# A minibinder for a bacterial THIF-type NAD/FAD binding fold protein

A tryptophan sits on one of the target's helices, flanked by arginines and one turn away from a tyrosine. The target is a bacterial THIF-type NAD/FAD binding fold domain-containing protein, and the binder is a helical miniprotein of 63 residues. All structures and binding effects here are computed, and none is measured.

Target sequence: MRLTEAQQERYARHLLLDELGGEGQERLLSSCVHVRGTGRAARWAARYLAASGIGALVLDDPAAAVECRQLSPEARILSPADLDRRPDLDLDVGASALAASRESPAELGAMAALRALRQLGRP

Starting binder: MKKIDLKKLSLNGKMNLVPLFIGEFGSKEAEEIQDKAETKEEIEEAVKKVLKILKKKHPEYFE

Structure prediction before any mutation:
């Protein structure tokens, strides 16, 4: 799948790592990520992933789903109950991950999103 | 190396920068600003404030 002109303007390539490129962004648009958890870390991870152009997000938190639909109108935003395929990545940013981390919720969420983008954007 | 021009970025473009800078540099002030945002408008304001802080701390990356 190739990016539309509107998508190219929305997802400026110079904002991603050099190795990602346009083909990497196309892979993100074809990807499905389940952001596991409810709480601030999961909510920020979801926000950053929606802004980055992940094609489908499965979100445990209904409030995060509302936000992500506003941030990325083109993304498929799903609940776990509506999921009809295996996600390409399960990203655990719930209470157990937060309790095990020294980072703040927002930092944990941002770092989790970054790791997901690097993993999914690579060939 | 190209420098980032924040004035040319959409909200989504700005949001793509924040995890990169937090992952590289961290910022407790930036983390606290983000934690309070709930609406799209509040998210946008939080991201703008965070990037101003990061630009001030690390001006070498920005126009």
């Amino acid at each position: 799948m190739r990016l539309t002109e509107a998508q190219q303007e929305r997802y400026a390539r110079h904002l991603l790592l050099d190795e990602l490129g346009g083909e990497g962004q196309e892979r993100l648009l074809s990807s499905c990520v389940h952001v596991r958890g409810t709480g601030r870390a999961a909510r920020w991870a979801a926000r950053y992933l929606a802004a980055s152009g992940i094609g489908a997000l499965v979100l445990d938190d209904p409030a995060a789903a509302v936000e992500c639909r506003q941030l990325s109108p083109e993304a498929r935003i799903l609940s776990p109950a509506d999921l009809d395929r295996r996600p390409d990545l399960d990203l655990d940013v719930g209470a157990s991950a937060l309790a095990a981390s020294r980072e703040s919720p927002a930092e944990l969420g941002a770092m989790a999103a970054l790791r997901a983008l690097r993993q999914l954007g690579r060939p | 190396m190209k420098k980032i021009d924040l004035k040319k970025l959409s909200l989504n473009g700005k949001m793509n920068l924040v995890p990169l800078f937090i992952g590289e540099f961290g910022s407790k002030e930036a983390e606290e600003i983000q934690d309070k945002a709930e609406t799209k408008e509040e998210i946008e304001e939080a991201v703008k404030k965070v990037l101003k802080i990061l630009k001030k701390k690390h001006p070498e990356y920005f126009e």

Replacements always refer to the binder. Each variant is made from the best design so far and compared with it.

## The surface around target W44 and Y48

The first variant combines M15I, Q34H and A37S, and it is predicted to bind worse. In the starting binder, M15 lies against target R47, Y48, A51 and L71. Binder Q34 rests on target W44 and hydrogen-bonds to Y48, while the backbone of binder A37 bonds to target R47. A branched isoleucine or a rigid histidine ring may fit poorly here, but the variant has no reliable pose in which to check.

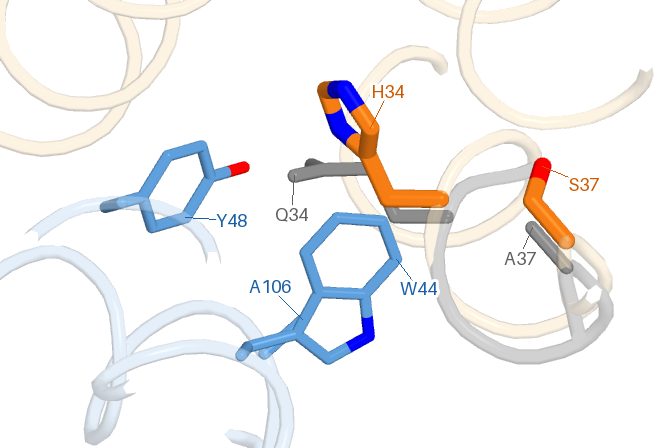
Q34H and A37S near target W44, Y48 and A106, with old side chains in gray, new ones in orange and target residues in blue. Each close-up shows one of several predicted models, with close polar atoms joined by dashes; the description keeps to bonds found in a majority of the models.

With P19M alone, the predicted effect is large and positive. Proline, in the binder's first helix, touches only target Y48 and A110. Methionine keeps both and extends to A113, L114 and L117. The likely reason for the gain is that a long, flexible, nonpolar side chain covers a hydrophobic patch that proline cannot reach. P19M is carried forward.

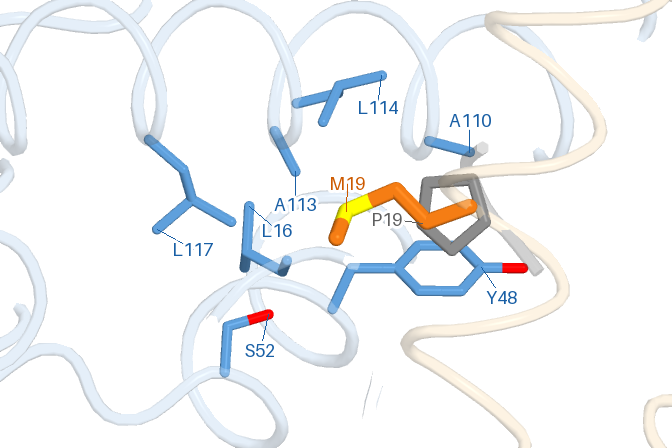
P19M among target Y48, A110, A113, L114 and L117.

## The stretch from target S104 to A110, and nearby R40

Together, I22K, D35S and A37Q come out far behind in the prediction. Binder I22 rests on target A110, binder D35 hydrogen-bonds to the backbone of target A106, and binder A37 bonds through its backbone to target R47. Lysine would bring a charge to a nonpolar contact, which may be costly. With no dependable pose, the cause stays open.

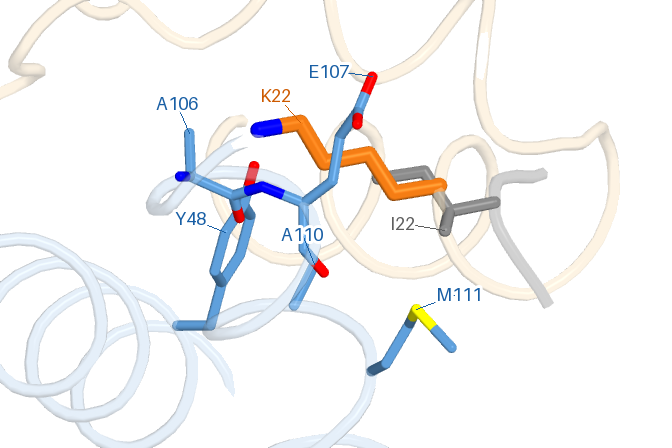
I22K near target Y48, E107 and A110, with the variant laid onto the earlier design's pose.

K36E leaves predicted binding about the same. Lysine and glutamate alike only graze target R40 from the binder's second helix. Reversing a charge beside an arginine might look useful, but no salt bridge forms, and K36 stays.

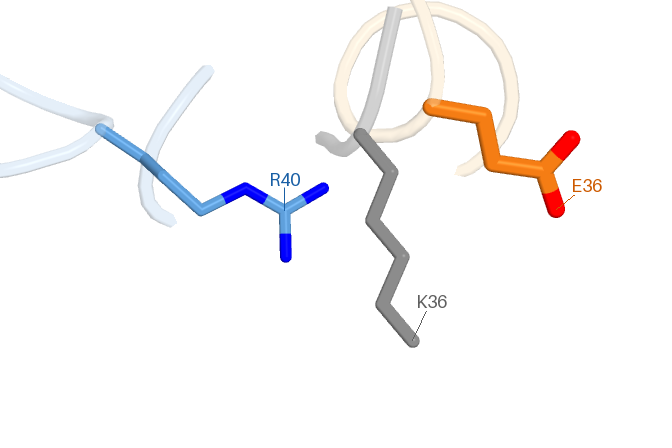
K36E beside target R40.

## Target A51, L71 and their neighbours

The variant with N12P, N16A and K40L is predicted to bind better. In the first helix, the binder's two asparagines hydrogen-bond to the backbones of target L71 and A51. Both bonds disappear: P12 sits against target R10, A51 and L71, and A16 just brushes A51 and S52. In the third helix, binder K40 hardly meets target Q70, whereas leucine settles against E67, Q70 and L71. The added nonpolar packing plausibly outweighs the lost bonds, though no single replacement can be credited. All three are kept.

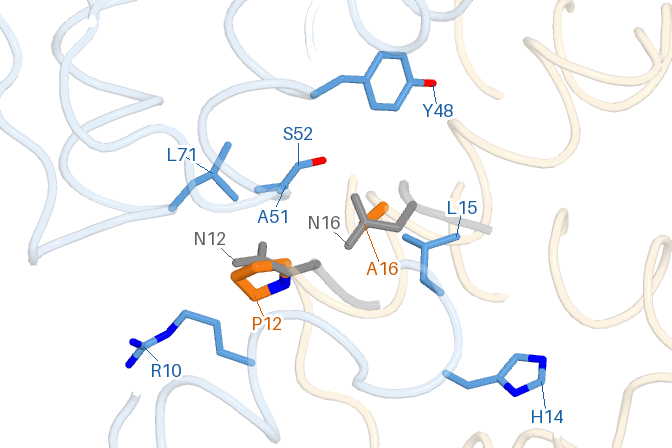
N12P and N16A near target R10, A51, S52 and L71.

L9I, P12Y and I43R have a strongly negative predicted effect. Binder L9 has no steady partner, but P12 fits against target A51 and L71, and binder I43 lies on target W44 and R47. Tyrosine may be too bulky for the proline's place, and arginine would face another positive charge in R47. Both explanations are inferences, since the variant finds no convincing pose.

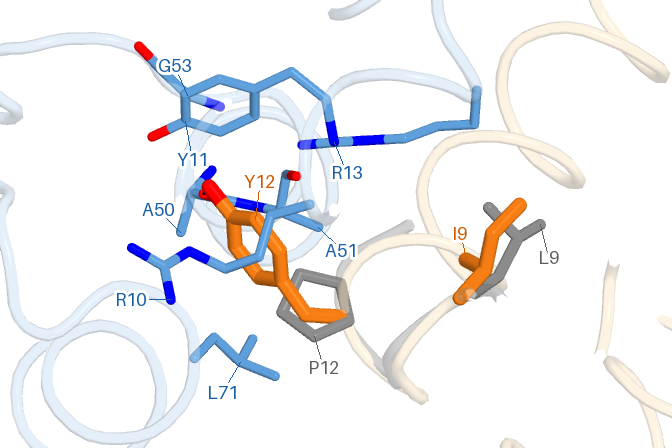
P12Y and L9I near target R10, R13, A51 and L71.

## Contacts along target W44, Y48 and L114

A variant carrying L9K, M19V and I43E is predicted to bind much worse. Binder K9 makes only glancing contact with target A12 and R13. Valine at 19 retains target Y48 and A110 but gives up A113, L114 and L117, returning to the proline's small footprint. Glutamate at 43 keeps target W44 and loses R47, despite the opposite charge. Lost packing at both positions probably contributes.

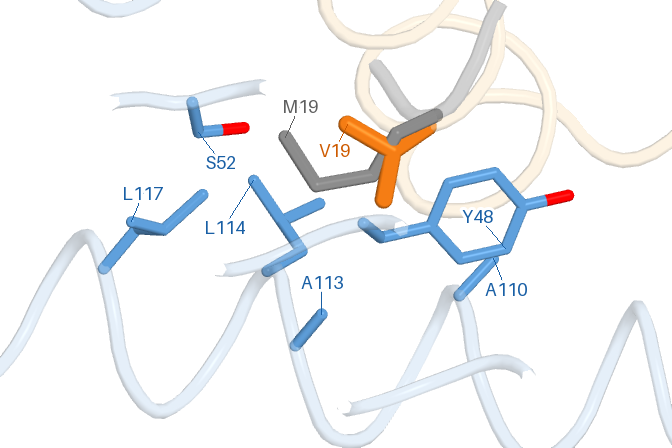
M19V with target Y48, A110, A113, L114 and L117.

L20I, Q34M and D35E come out ahead in the prediction. Binder position 20 trades target L114 for target L17. Methionine at 34 stays on target W44, without the glutamine's hydrogen bond to Y48. At 35, glutamate keeps the bonds to target R40 and A106 that involve backbone atoms, drops the one to S104, and adds a salt bridge with R40 and contact with P105. Its extra carbon seems to bring the acid within reach of the arginine, although the gain belongs to the three replacements jointly. This becomes the best design so far.

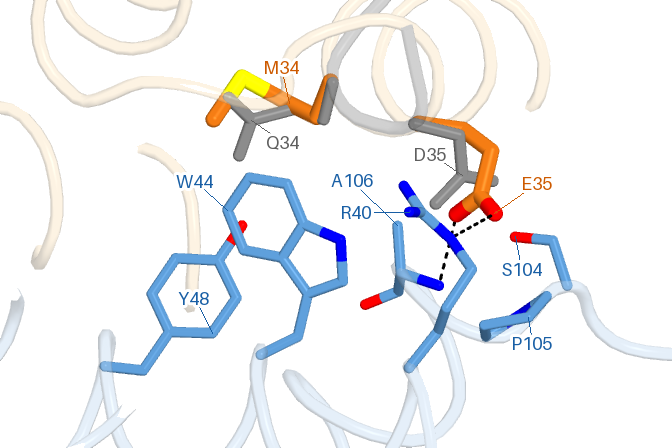
D35E and Q34M near target R40, W44, Y48 and A106.

## The flanks at target R13, R40 and Q70

For A16G, L17I and L40K, the predicted effect is negative. Binder A16 and L17 both lean on target R13, and neither replacement holds that contact. Glycine also tends to loosen a helix. Lysine at 40 merely skims target Q70 where leucine covers E67, Q70 and L71, and binder L11 loses target L71 too.

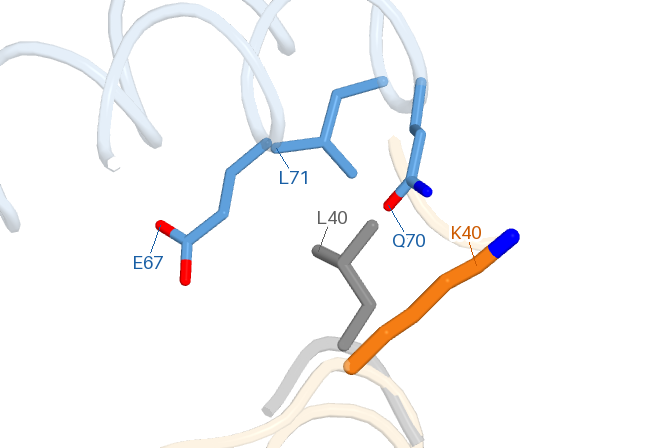
L40K beside target E67, Q70 and L71.

Combining L17I and L40K with E35S puts the variant far behind in the prediction. Binder I17 scarcely reaches target R13, and binder K40 has no steady partner. Serine at 35 hydrogen-bonds to target S104 and the A106 backbone, but it cannot form the salt bridge with R40 and no longer lies against P105 and A106. Binder M19 also slips off target L114.

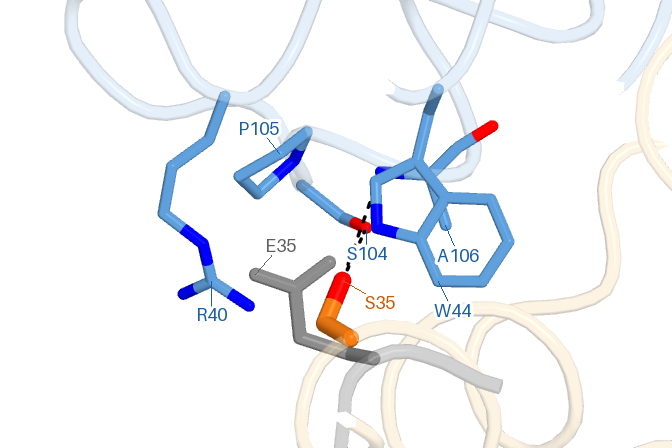
E35S near target R40, S104, P105 and A106.

L17I, E35D and L40K are likewise predicted to bind far worse. Binder I17 and K40 only graze target H14 and Q70, respectively. Aspartate preserves the charge at 35 and the contacts with target P105 and A106, yet the salt bridge is gone. These last two variants fall further than the one pairing L17I and L40K with A16G, which suggests that glutamate's length matters along with its charge.

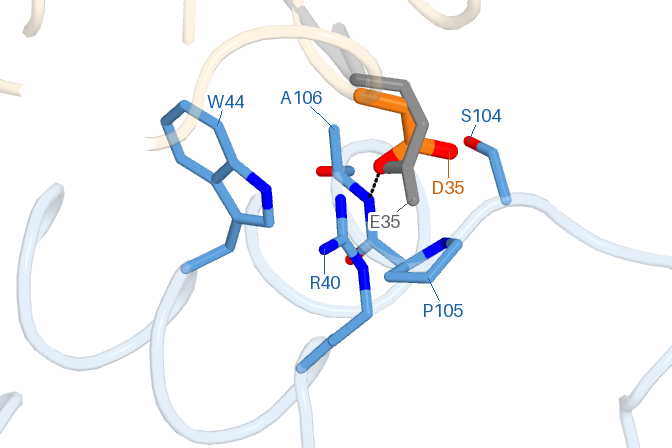
E35D near target R40, P105 and A106.

With A16N, M19A and E35D, the predicted effect is large and negative. Binder N16 leaves target R13 and regains its bond to the A51 backbone. Alanine at 19, however, touches only target Y48, and aspartate at 35 again lacks the salt bridge. The binder shifts on the target, perhaps because two anchors weaken at once.

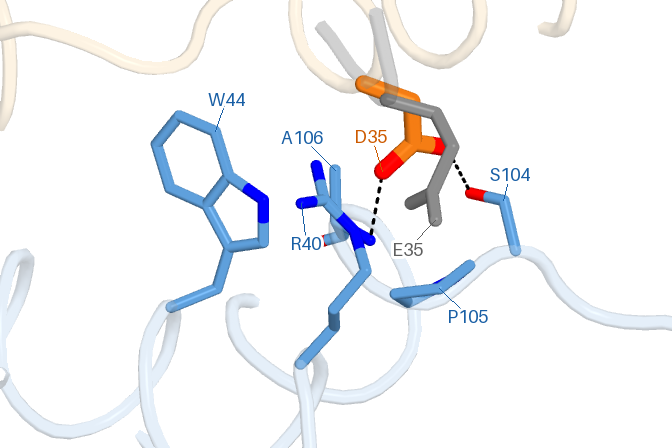
E35D with target R40, W44, S104 and A106.

On its own, L17I makes no clear difference to predicted binding, and leucine is retained. Isoleucine loses the contact with target R13, so that contact appears dispensable. The losses in earlier variants containing L17I therefore more likely come from the accompanying replacements.

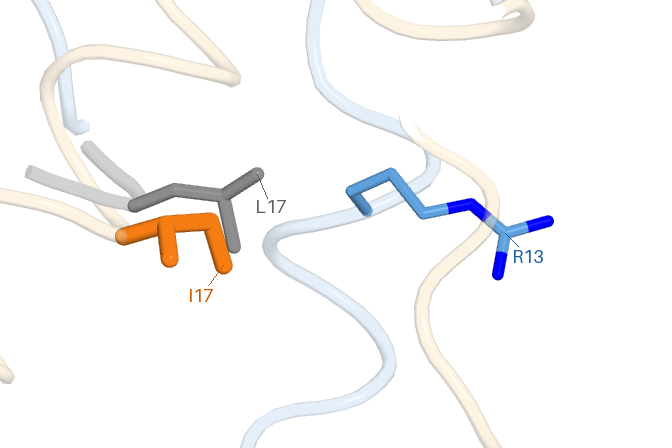
L17I beside target R13.

## The binder's loops and the face of its first helix

K8R, L9M and E38W come out well behind in the prediction. Binder K8 and L9 only brush target E9, with L9 also near A12, and their replacements make no lasting contact. Binder E38, in the loop after the second helix, has a salt bridge with target R40 and a backbone hydrogen bond to R47. Tryptophan forfeits both and rests on target R43, while binder I43 loses target W44. This arginine-rich surface seems to suit an acid better than a large ring.

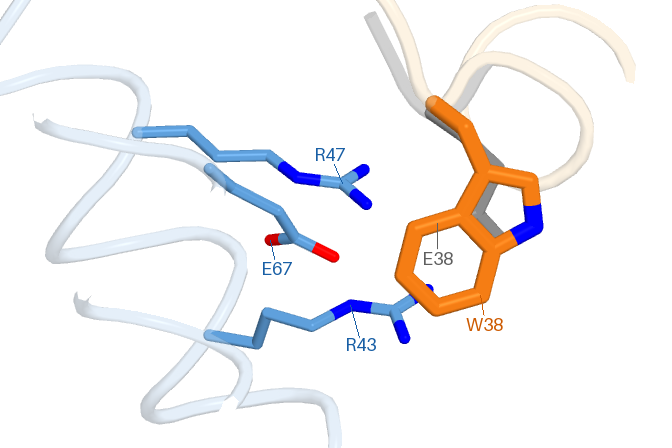
E38W near target R43, R47 and E67, with the old binder laid onto the new pose.

The variant with L11Y, P12L and G23F is predicted to bind much worse. Binder L11 sits on target L71, P12 on A51, and G23 lies just by A110, M111 and L114. Every replacement adds bulk, so crowding is a reasonable guess, but no trustworthy pose emerges to show it.

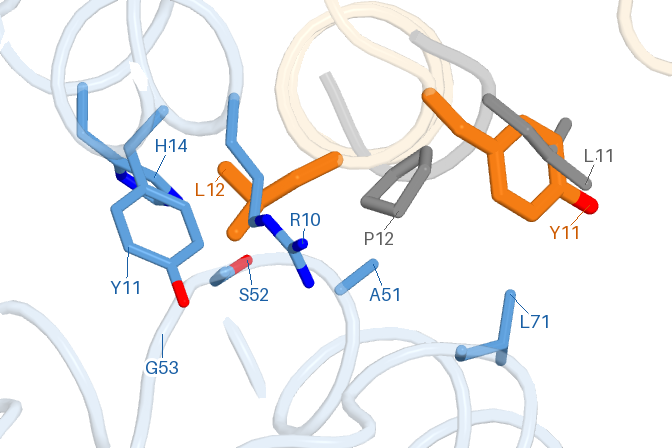
P12L and L11Y near target R10, A51 and L71, with the variant laid onto the earlier design's pose.

For K8E, M19W and A37L, the predicted effect is strongly negative. Binder K8 is a marginal contact with target E9, and binder A37 sits lightly by target R40, W44 and R47. Tryptophan's rigid rings may not follow the methionine's path from target Y48 to L117, and leucine may lack room at 37. The pose is too uncertain to tell.

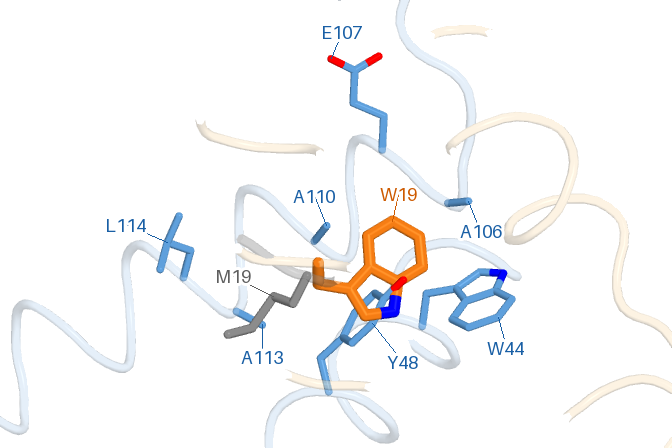
M19W near target Y48, A110, A113 and L114, with the variant laid onto the earlier design's pose.

## The whole interface

The best design overall carries N12P, N16A, P19M, L20I, Q34M, D35E and K40L. It is predicted to bind far better than the start, with a confidently modelled interface.

Final binder: MKKIDLKKLSLPGKMALVMIFIGEFGSKEAEEIMEKAETLEEIEEAVKKVLKILKKKHPEYFE

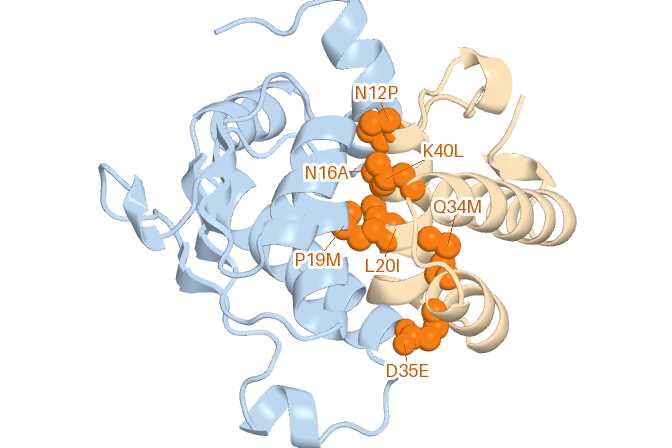
The final complex, with the target in pale blue, the binder in pale orange and side chains that differ from the start as orange spheres.

The predictions favor a long, flexible, nonpolar side chain at binder position 19, spanning target Y48, A110, A113, L114 and L117. Methionine there is the only gain traced to a single replacement. On evidence from combined replacements, they also favor leucine at 40 against target E67, Q70 and L71, a compact proline at 12 against A51, and glutamates at 35 and 38 paired with R40. Binder M15, I22, M34 and I43 complete the nonpolar cover over target W44, R47, Y48 and A110.

Positions 17 and 36 tolerate the replacements tried. The predictions argue against short side chains at 19 and 35, charges at the packing positions 22, 40 and 43, and bulky aromatic rings at 11, 12, 19, 23 and 38, though each of these warnings rests on variants with several changes.